# Designing a nanobody against a butterfly SAM domain-containing protein

The target is a SAM domain-containing protein from Papilionoidea: MGSLNIAEWSPDQVAEWLSGLGPTVASYVPALRQRGLNGSKLLTLRCDDLEYLGIHIIGHQELLLEAVEHLRNFVRNFRFS

The starting nanobody, numbered sequentially like the target: QVQLVESGGGLVQSGDSLRLSCTASGRTFDIFLMGWYRQAPGKRRELVADISYKGTADYADSVKGRFTISRDNTKDTVYLQMNSLKPEDTAVYYCNANLISSPEQYWGKGTQVTVSS

Backbone model:
């Protein structure tokens, strides 16, 4: 029985995960990888952080933040199985 | 392991409407993004629309204002309402699902939509 330790993800691991979230999010992966976005930063992102990182479309910010929350819920549901 | 089953394709005339459906089964709690891609002869498969678990939708520019994607999480089903259809919309439409826990994707077998002038 394993768990995802998202906070320890490297920038390359974050980038790989982001690449699987559809073409909208995937289009930002090169920039986010170059900026060194790691797991601990991924877990604390807010909309103003995404503006700083070059994601200016509100719907795109919301999609990414929703994906992070969904991943947290997924991990929570499996940690006690 | 996710299976996607599509329905609703067919032959229609320019200006008509059509509604596609796609139902997911299997490990559906792992699905984050569902959507539709299309592929016309001689062209690459392109995104038409996708929608997140909470309902955040995105559309290709060529279909904005004419197509509407929606999702019923109680039935694990995504719908594409296609209004004001044009011959340029003729393609095989594929249902797609993206997982949250890994970069894996799943695809339906596709359904043909043909719009005559």
């Amino acid at each position: 029985m394993g768990s995802l330790n998202i906070a320890e993800w490297s920038p390359d691991q974050v980038a790989e995960w982001l690449s699987g979230l559809g073409p909208t999010v995937a289009s930002y992966v090169p920039a986010l990888r170059q900026r060194g976005l790691n797991g601990s930063k991924l877990l604390t992102l807010r909309c103003d952080d995404l503006e700083y990182l070059g994601i200016h479309i509100i719907g795109h910010q919301e999609l990414l933040l929703e994906a992070v929350e969904h991943l947290r819920n997924f991990v929570r549901n499996f940690r006690f199985s | 392991q996710v299976q996607l089953v599509e329905s609703g394709g067919g032959l229609v005339q320019s200006g008509d409407s059509l509604r596609l459906s796609c139902t997911a089964s299997g490990r559906t709690f792992d699905i984050f993004l569902m959507g539709w891609y299309r592929q016309a002869p001689g062209k690459r498969r392109e995104l038409v629309a996708d929608i997140s678990y909470k309902g955040t939708a995105d559309y290709a520019d060529s279909v904005k204002g004419r197509f509407t994607i929606s999702r019923d999480n109680t039935k694990d089903t995504v719908y594409l309402q296609m209004n004001s259809l044009k011959p340029e919309d003729t393609a095989v439409y594929y249902c797609n699902a993206n997982l949250i826990s890994s970069p894996e994707q799943y695809w339906g077998k596709g359904t043909q939509v043909t719009v005559s002038s």

All structures and binding outcomes here are computed, and none is measured in an experiment.

1. What does the binder substitution Ser101Thr do to binding? Result: It weakens predicted binding. In the starting design, this CDR3 serine rests against the target's Phe74. Threonine adds a methyl group that may crowd the spot, but the candidate has no reliable pose in which to check. The starting design remains the running best.

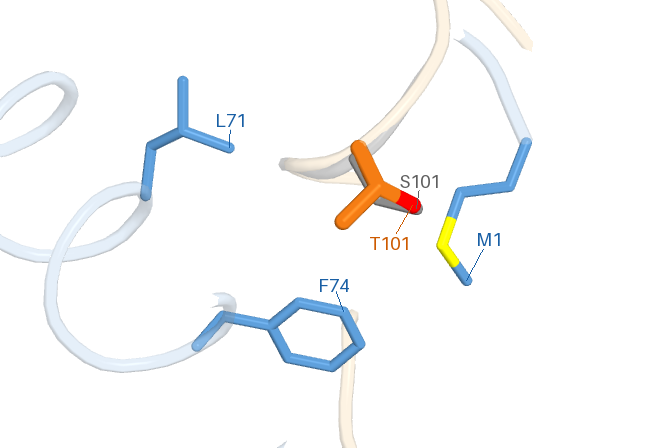
Ser101Thr, with the old side chain in gray, the new one in orange, and target Met1, Leu71 and Phe74 in blue. Throughout, dashed lines are the polar contacts of just the one model drawn; the text goes by what most predictions agree on, which may be fewer bonds.

2. Is Arg27Pro + Phe32Trp favorable or unfavorable? Result: Unfavorable in the prediction, so neither is kept. In CDR1, Arg27 has no steady target contact, while Phe32 nestles against target Leu63, Glu66, Ala67 and His70. The candidate cannot be placed confidently. Tryptophan may be too large for that helical surface, or proline may distort the loop.

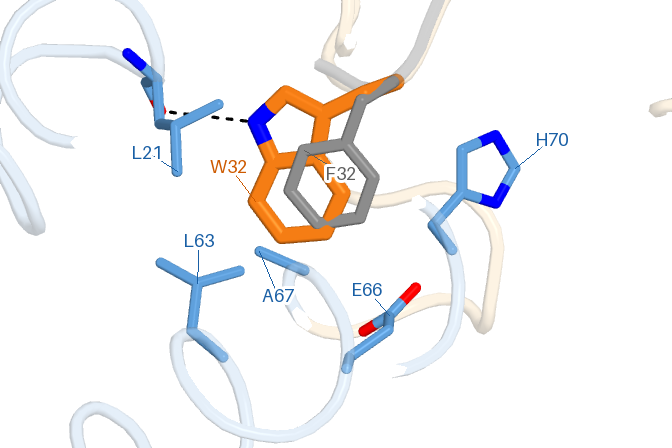
Phe32Trp with target Leu21, Leu63, Glu66, Ala67 and His70.

3. What is the expected outcome of Asp30Glu + Ser52Arg? Result: Probably diminished binding, and the starting design stays. Asp30 in CDR1 lies against target Phe74, and Ser52 in CDR2 hydrogen-bonds to target Glu66. Arginine complements glutamate's charge but may not fit where serine does. With an uncertain pose and both positions changed, that is only a guess.

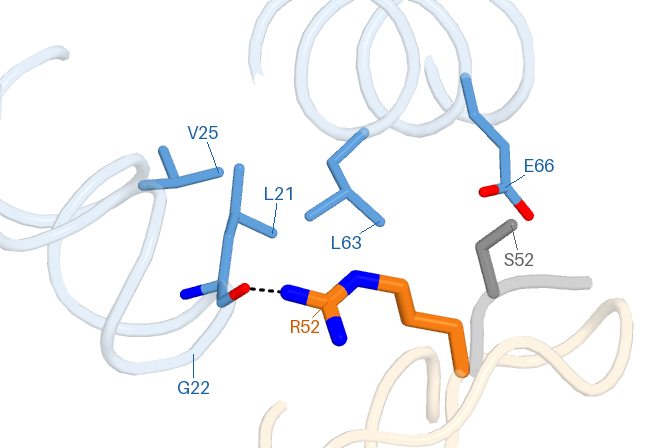
Ser52Arg with target Leu21, Gly22, Val25, Leu63 and Glu66.

4. Is Asp30Gln + Asn98Lys bad news for binding? Result: No, predicted binding rises sharply, and this becomes the running best. Gln30 keeps the contact with target Phe74. In CDR3, Asn98 only grazes target Gly20 and Gly22, whereas lysine settles against Gly22, a loop residue. Its longer reach may explain the gain, though the two substitutions are not separated.

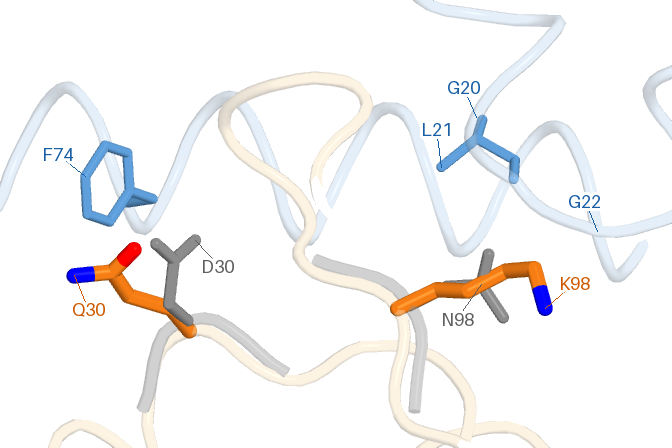
Asp30Gln + Asn98Lys with target Gly20, Leu21, Gly22 and Phe74.

5. Would Lys54Asp + Lys98Ser leave binding unaffected? Result: No, predicted binding drops steeply, so both lysines stay. Lys54 in CDR2 lies along target Glu66 and makes a backbone hydrogen bond to it. Aspartate could repel that glutamate, and Ser98 may be too short to reach target Gly22. No dependable pose emerges to confirm either idea.

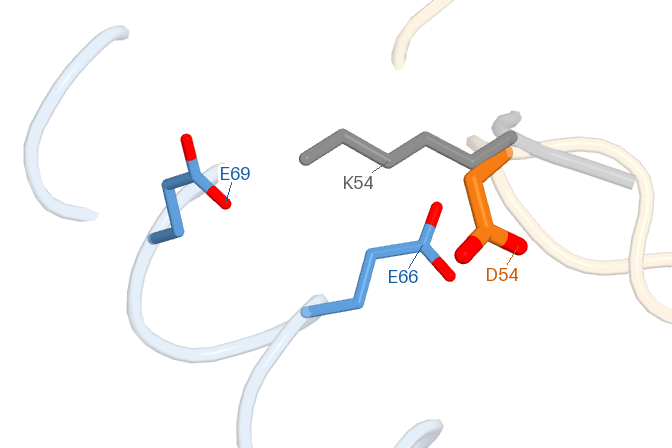
Lys54Asp overlaid on the earlier design's pose, with target Glu66 and Glu69.

6. What does Phe32Tyr + Asp58Tyr do to binding? Result: It greatly weakens predicted binding and is dropped. Tyr32 adds a hydroxyl to a ring that meets the target's nonpolar Leu63 and Ala67. In CDR2, bulky Tyr58 replaces an aspartate that hydrogen-bonds to target Thr24. Either could be disruptive, but the new contacts are too uncertain to read.

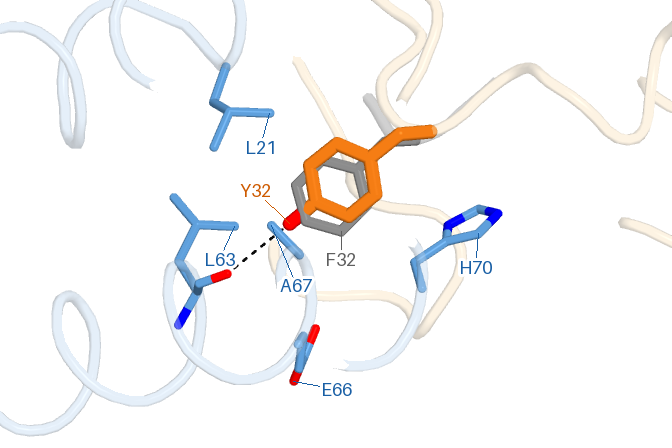
Phe32Tyr with target Leu21, Leu63, Glu66, Ala67 and His70.

7. Is Lys54Pro + Pro103Ser favorable or unfavorable? Result: Strongly unfavorable for computed binding, so the running best stands. Proline removes Lys54's charge and backbone NH, which may undo the hydrogen bond to target Glu66. Pro103 only brushes target Glu16 and Gly20, but replacing it could loosen CDR3. This candidate also lacks a trustworthy pose.

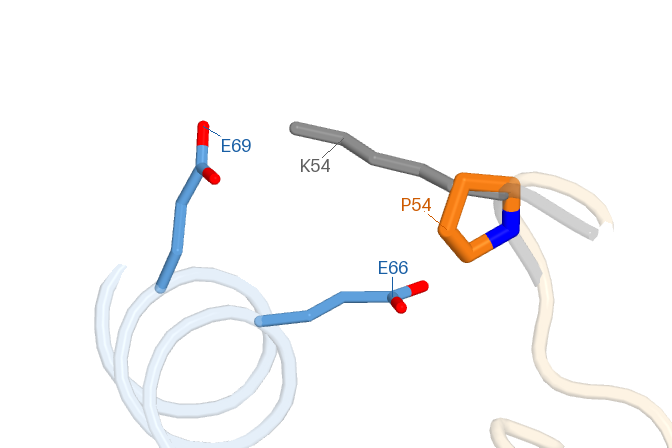
Lys54Pro overlaid on the earlier design's pose, with target Glu66 and Glu69.

8. What is the expected outcome of Gln30Asp + Leu99Met? Result: Probably improved binding, and both substitutions carry forward. The restored Asp30 still meets target Phe74. In CDR3, Leu99 skims target Leu21, and methionine lightly touches Gly20 as well. The binder's Phe32 also gains contact with target Leu21, so flexible methionine may help its neighbors settle, although the aspartate could contribute too.

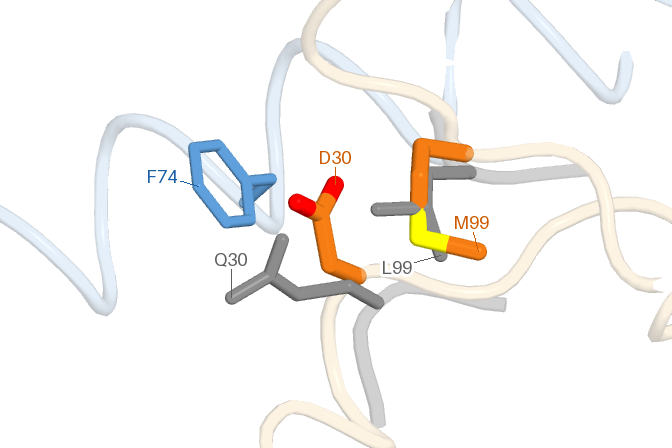
Gln30Asp + Leu99Met with target Phe74.

9. Is Lys54Gly bad news for binding? Result: Yes, predicted binding suffers, and lysine stays. Glycine preserves the backbone hydrogen bond to target Glu66 but gives up the packing there and a salt bridge to target Glu69. The binder's Tyr53 loses its backbone bond to Glu66, while its Thr56 gains a hydrogen bond to that residue. A long, positive side chain seems to suit this acidic patch.

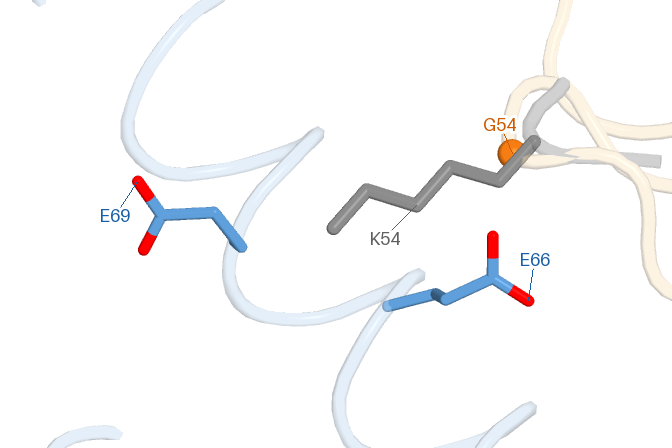
Lys54Gly with target Glu66 and Glu69.

10. Would Pro103Ile leave binding unaffected? Result: Yes, predicted binding is essentially unchanged, and the running best keeps proline. Pro103 makes glancing contact with target Met1, Glu16 and Gly20, while isoleucine sits more snugly against Glu16 and Gly20. The closer fit brings no evident benefit, perhaps because those residues offer little hydrophobic surface.

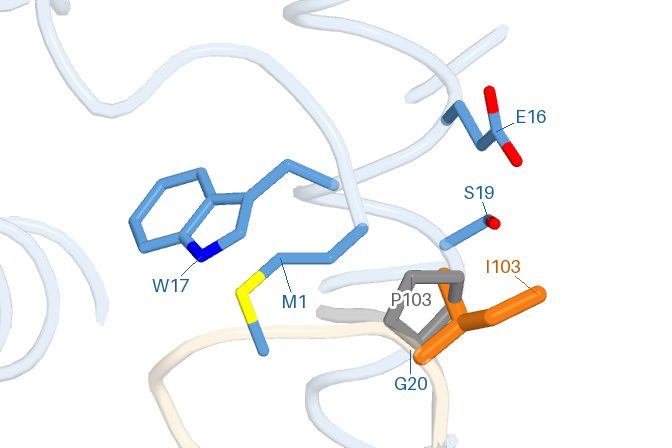
Pro103Ile with target Met1, Glu16, Trp17, Ser19 and Gly20.

11. What does Phe29Ser + Met99Leu do to binding? Result: It weakens predicted binding considerably, so neither is kept. Phe29 in CDR1 leans on target Phe74 and makes a backbone hydrogen bond to target His70. Serine retains only a faint touch on His70. Leu99 grazes target Gly20 and Leu21 as methionine does, so the lost ring is a plausible cause, though not an isolated one.

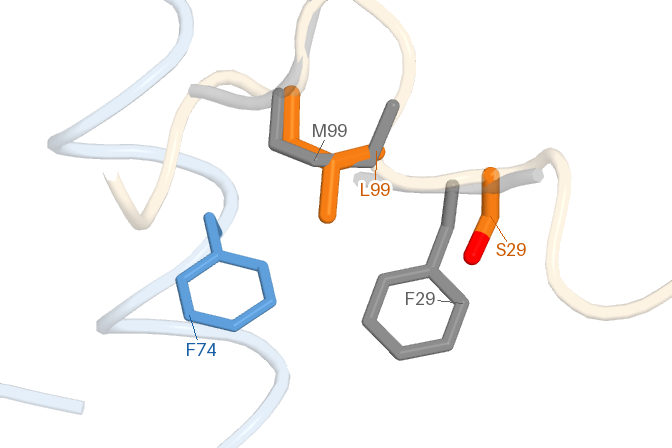
Phe29Ser + Met99Leu with target Phe74.

12. Is Leu33Val + Lys98Gly favorable or unfavorable? Result: Very unfavorable in the prediction, and the pair is discarded. In CDR1, Val33 presses against target Leu21, which leucine only brushes, and the binder's Leu47 and Pro103 gain contacts with target Pro23 and Glu16, respectively. However, Gly98 loses lysine's hold on target Gly22 and scarcely reaches Gly20, while binder Phe29 loses its bond to target His70. The losses apparently outweigh the gains.

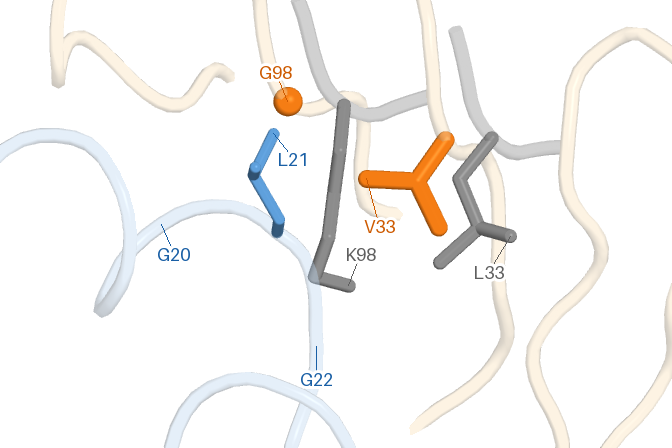
Leu33Val + Lys98Gly with target Gly20, Leu21 and Gly22.

13. What is the expected outcome of Lys98Asn + Ser102Ala? Result: Probably much diminished binding, so the running best holds. Asn98 meets target Gly20 instead of Gly22, and CDR3 position 102 trades a faint contact with target Met1 for one with Trp17. Binder Pro103 gains target Glu16, but Phe29's bond to target His70 disappears again. Lys98 may help seat the whole binder, although it is never changed alone.

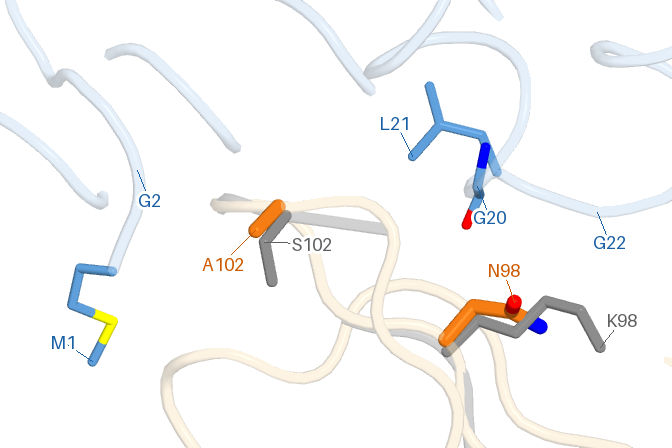
Lys98Asn + Ser102Ala with target Met1, Gly2, Gly20, Leu21 and Gly22.

14. Is Ser102Arg bad news for binding? Result: Yes, predicted binding suffers badly, and serine stays. Arginine lies against target Met1, which serine hardly reaches, and binder Pro103 gains contact with target Glu16. These added contacts do not explain the decline.

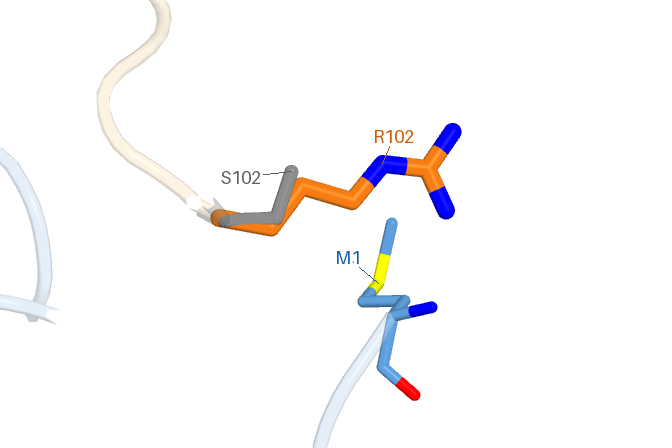
Ser102Arg with target Met1.

15. Would Phe29His leave binding unaffected? Result: No, modeled binding drops, so phenylalanine is retained. Histidine keeps the backbone hydrogen bond to target His70 but loses the packing against target Phe74. Its smaller, more polar ring appears to be a poorer partner for that aromatic side chain.

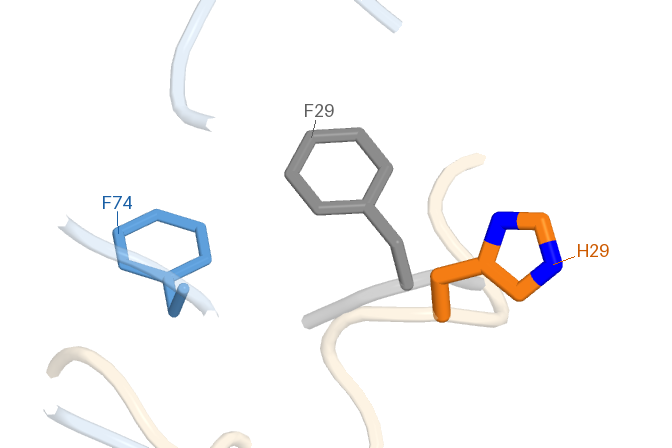
Phe29His with target Phe74.

16. What does Thr56Ile do to binding? Result: It strengthens predicted binding and joins the running best. In CDR2, threonine only skims target Leu63 and Glu66, while isoleucine fits against Glu62 and Leu63. The larger, nonpolar side chain probably covers the leucine and the carbon stem of the glutamate more effectively.

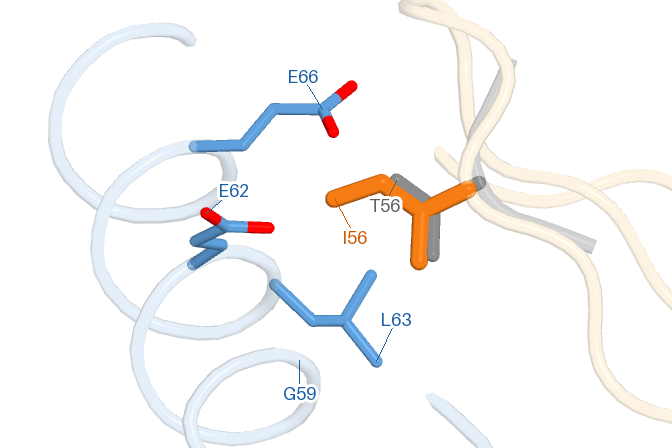
Thr56Ile with target Gly59, Glu62, Leu63 and Glu66.

The best design overall carries Thr56Ile + Asn98Lys + Leu99Met, has a confidently modeled interface, and is predicted to bind far better than the start: QVQLVESGGGLVQSGDSLRLSCTASGRTFDIFLMGWYRQAPGKRRELVADISYKGIADYADSVKGRFTISRDNTKDTVYLQMNSLKPEDTAVYYCNAKMISSPEQYWGKGTQVTVSS

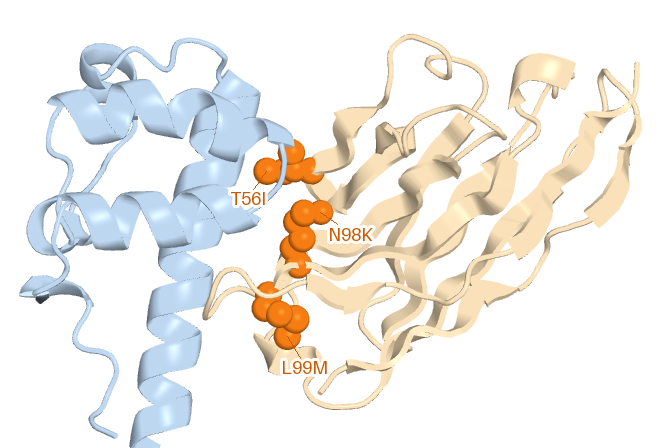
The final complex, with the target in pale blue, the binder in pale orange, and side chains that differ from the start as orange spheres.

So what does this target want from a binder? The predictions favor hydrophobic side chains against its helices: Phe29 on target Phe74 and Asn77, Phe32 on target Leu21, Leu63, Glu66 and Ala67, and Ile56 on target Glu62 and Leu63. The binder's Ile100, never varied, also looks central. It makes a backbone hydrogen bond to target Trp17 and nestles among Trp17, Ala67, His70, Leu71 and Phe74.

Around that core, the predictions favor keeping CDR2's hydrogen bonds, from Ser52, Tyr53 and Lys54 to target Glu66 and from Asp58 to target Thr24. Lysine's length and charge appear useful at binder position 54, as does its reach from position 98 to target Gly22. Support for Lys98, and for Met99 with Asp30, comes only from paired substitutions.

The predictions argue against a smaller, polar residue at binder position 29, removing the side chain at 54, threonine at 101 and arginine at 102. Bulkier residues at 32, 52 and 58 are also suspect, though none is tested alone. Extra contact near the target's Met1 or Glu16 brings no predicted gain by itself, while a closer nonpolar fit beside its Leu63 does.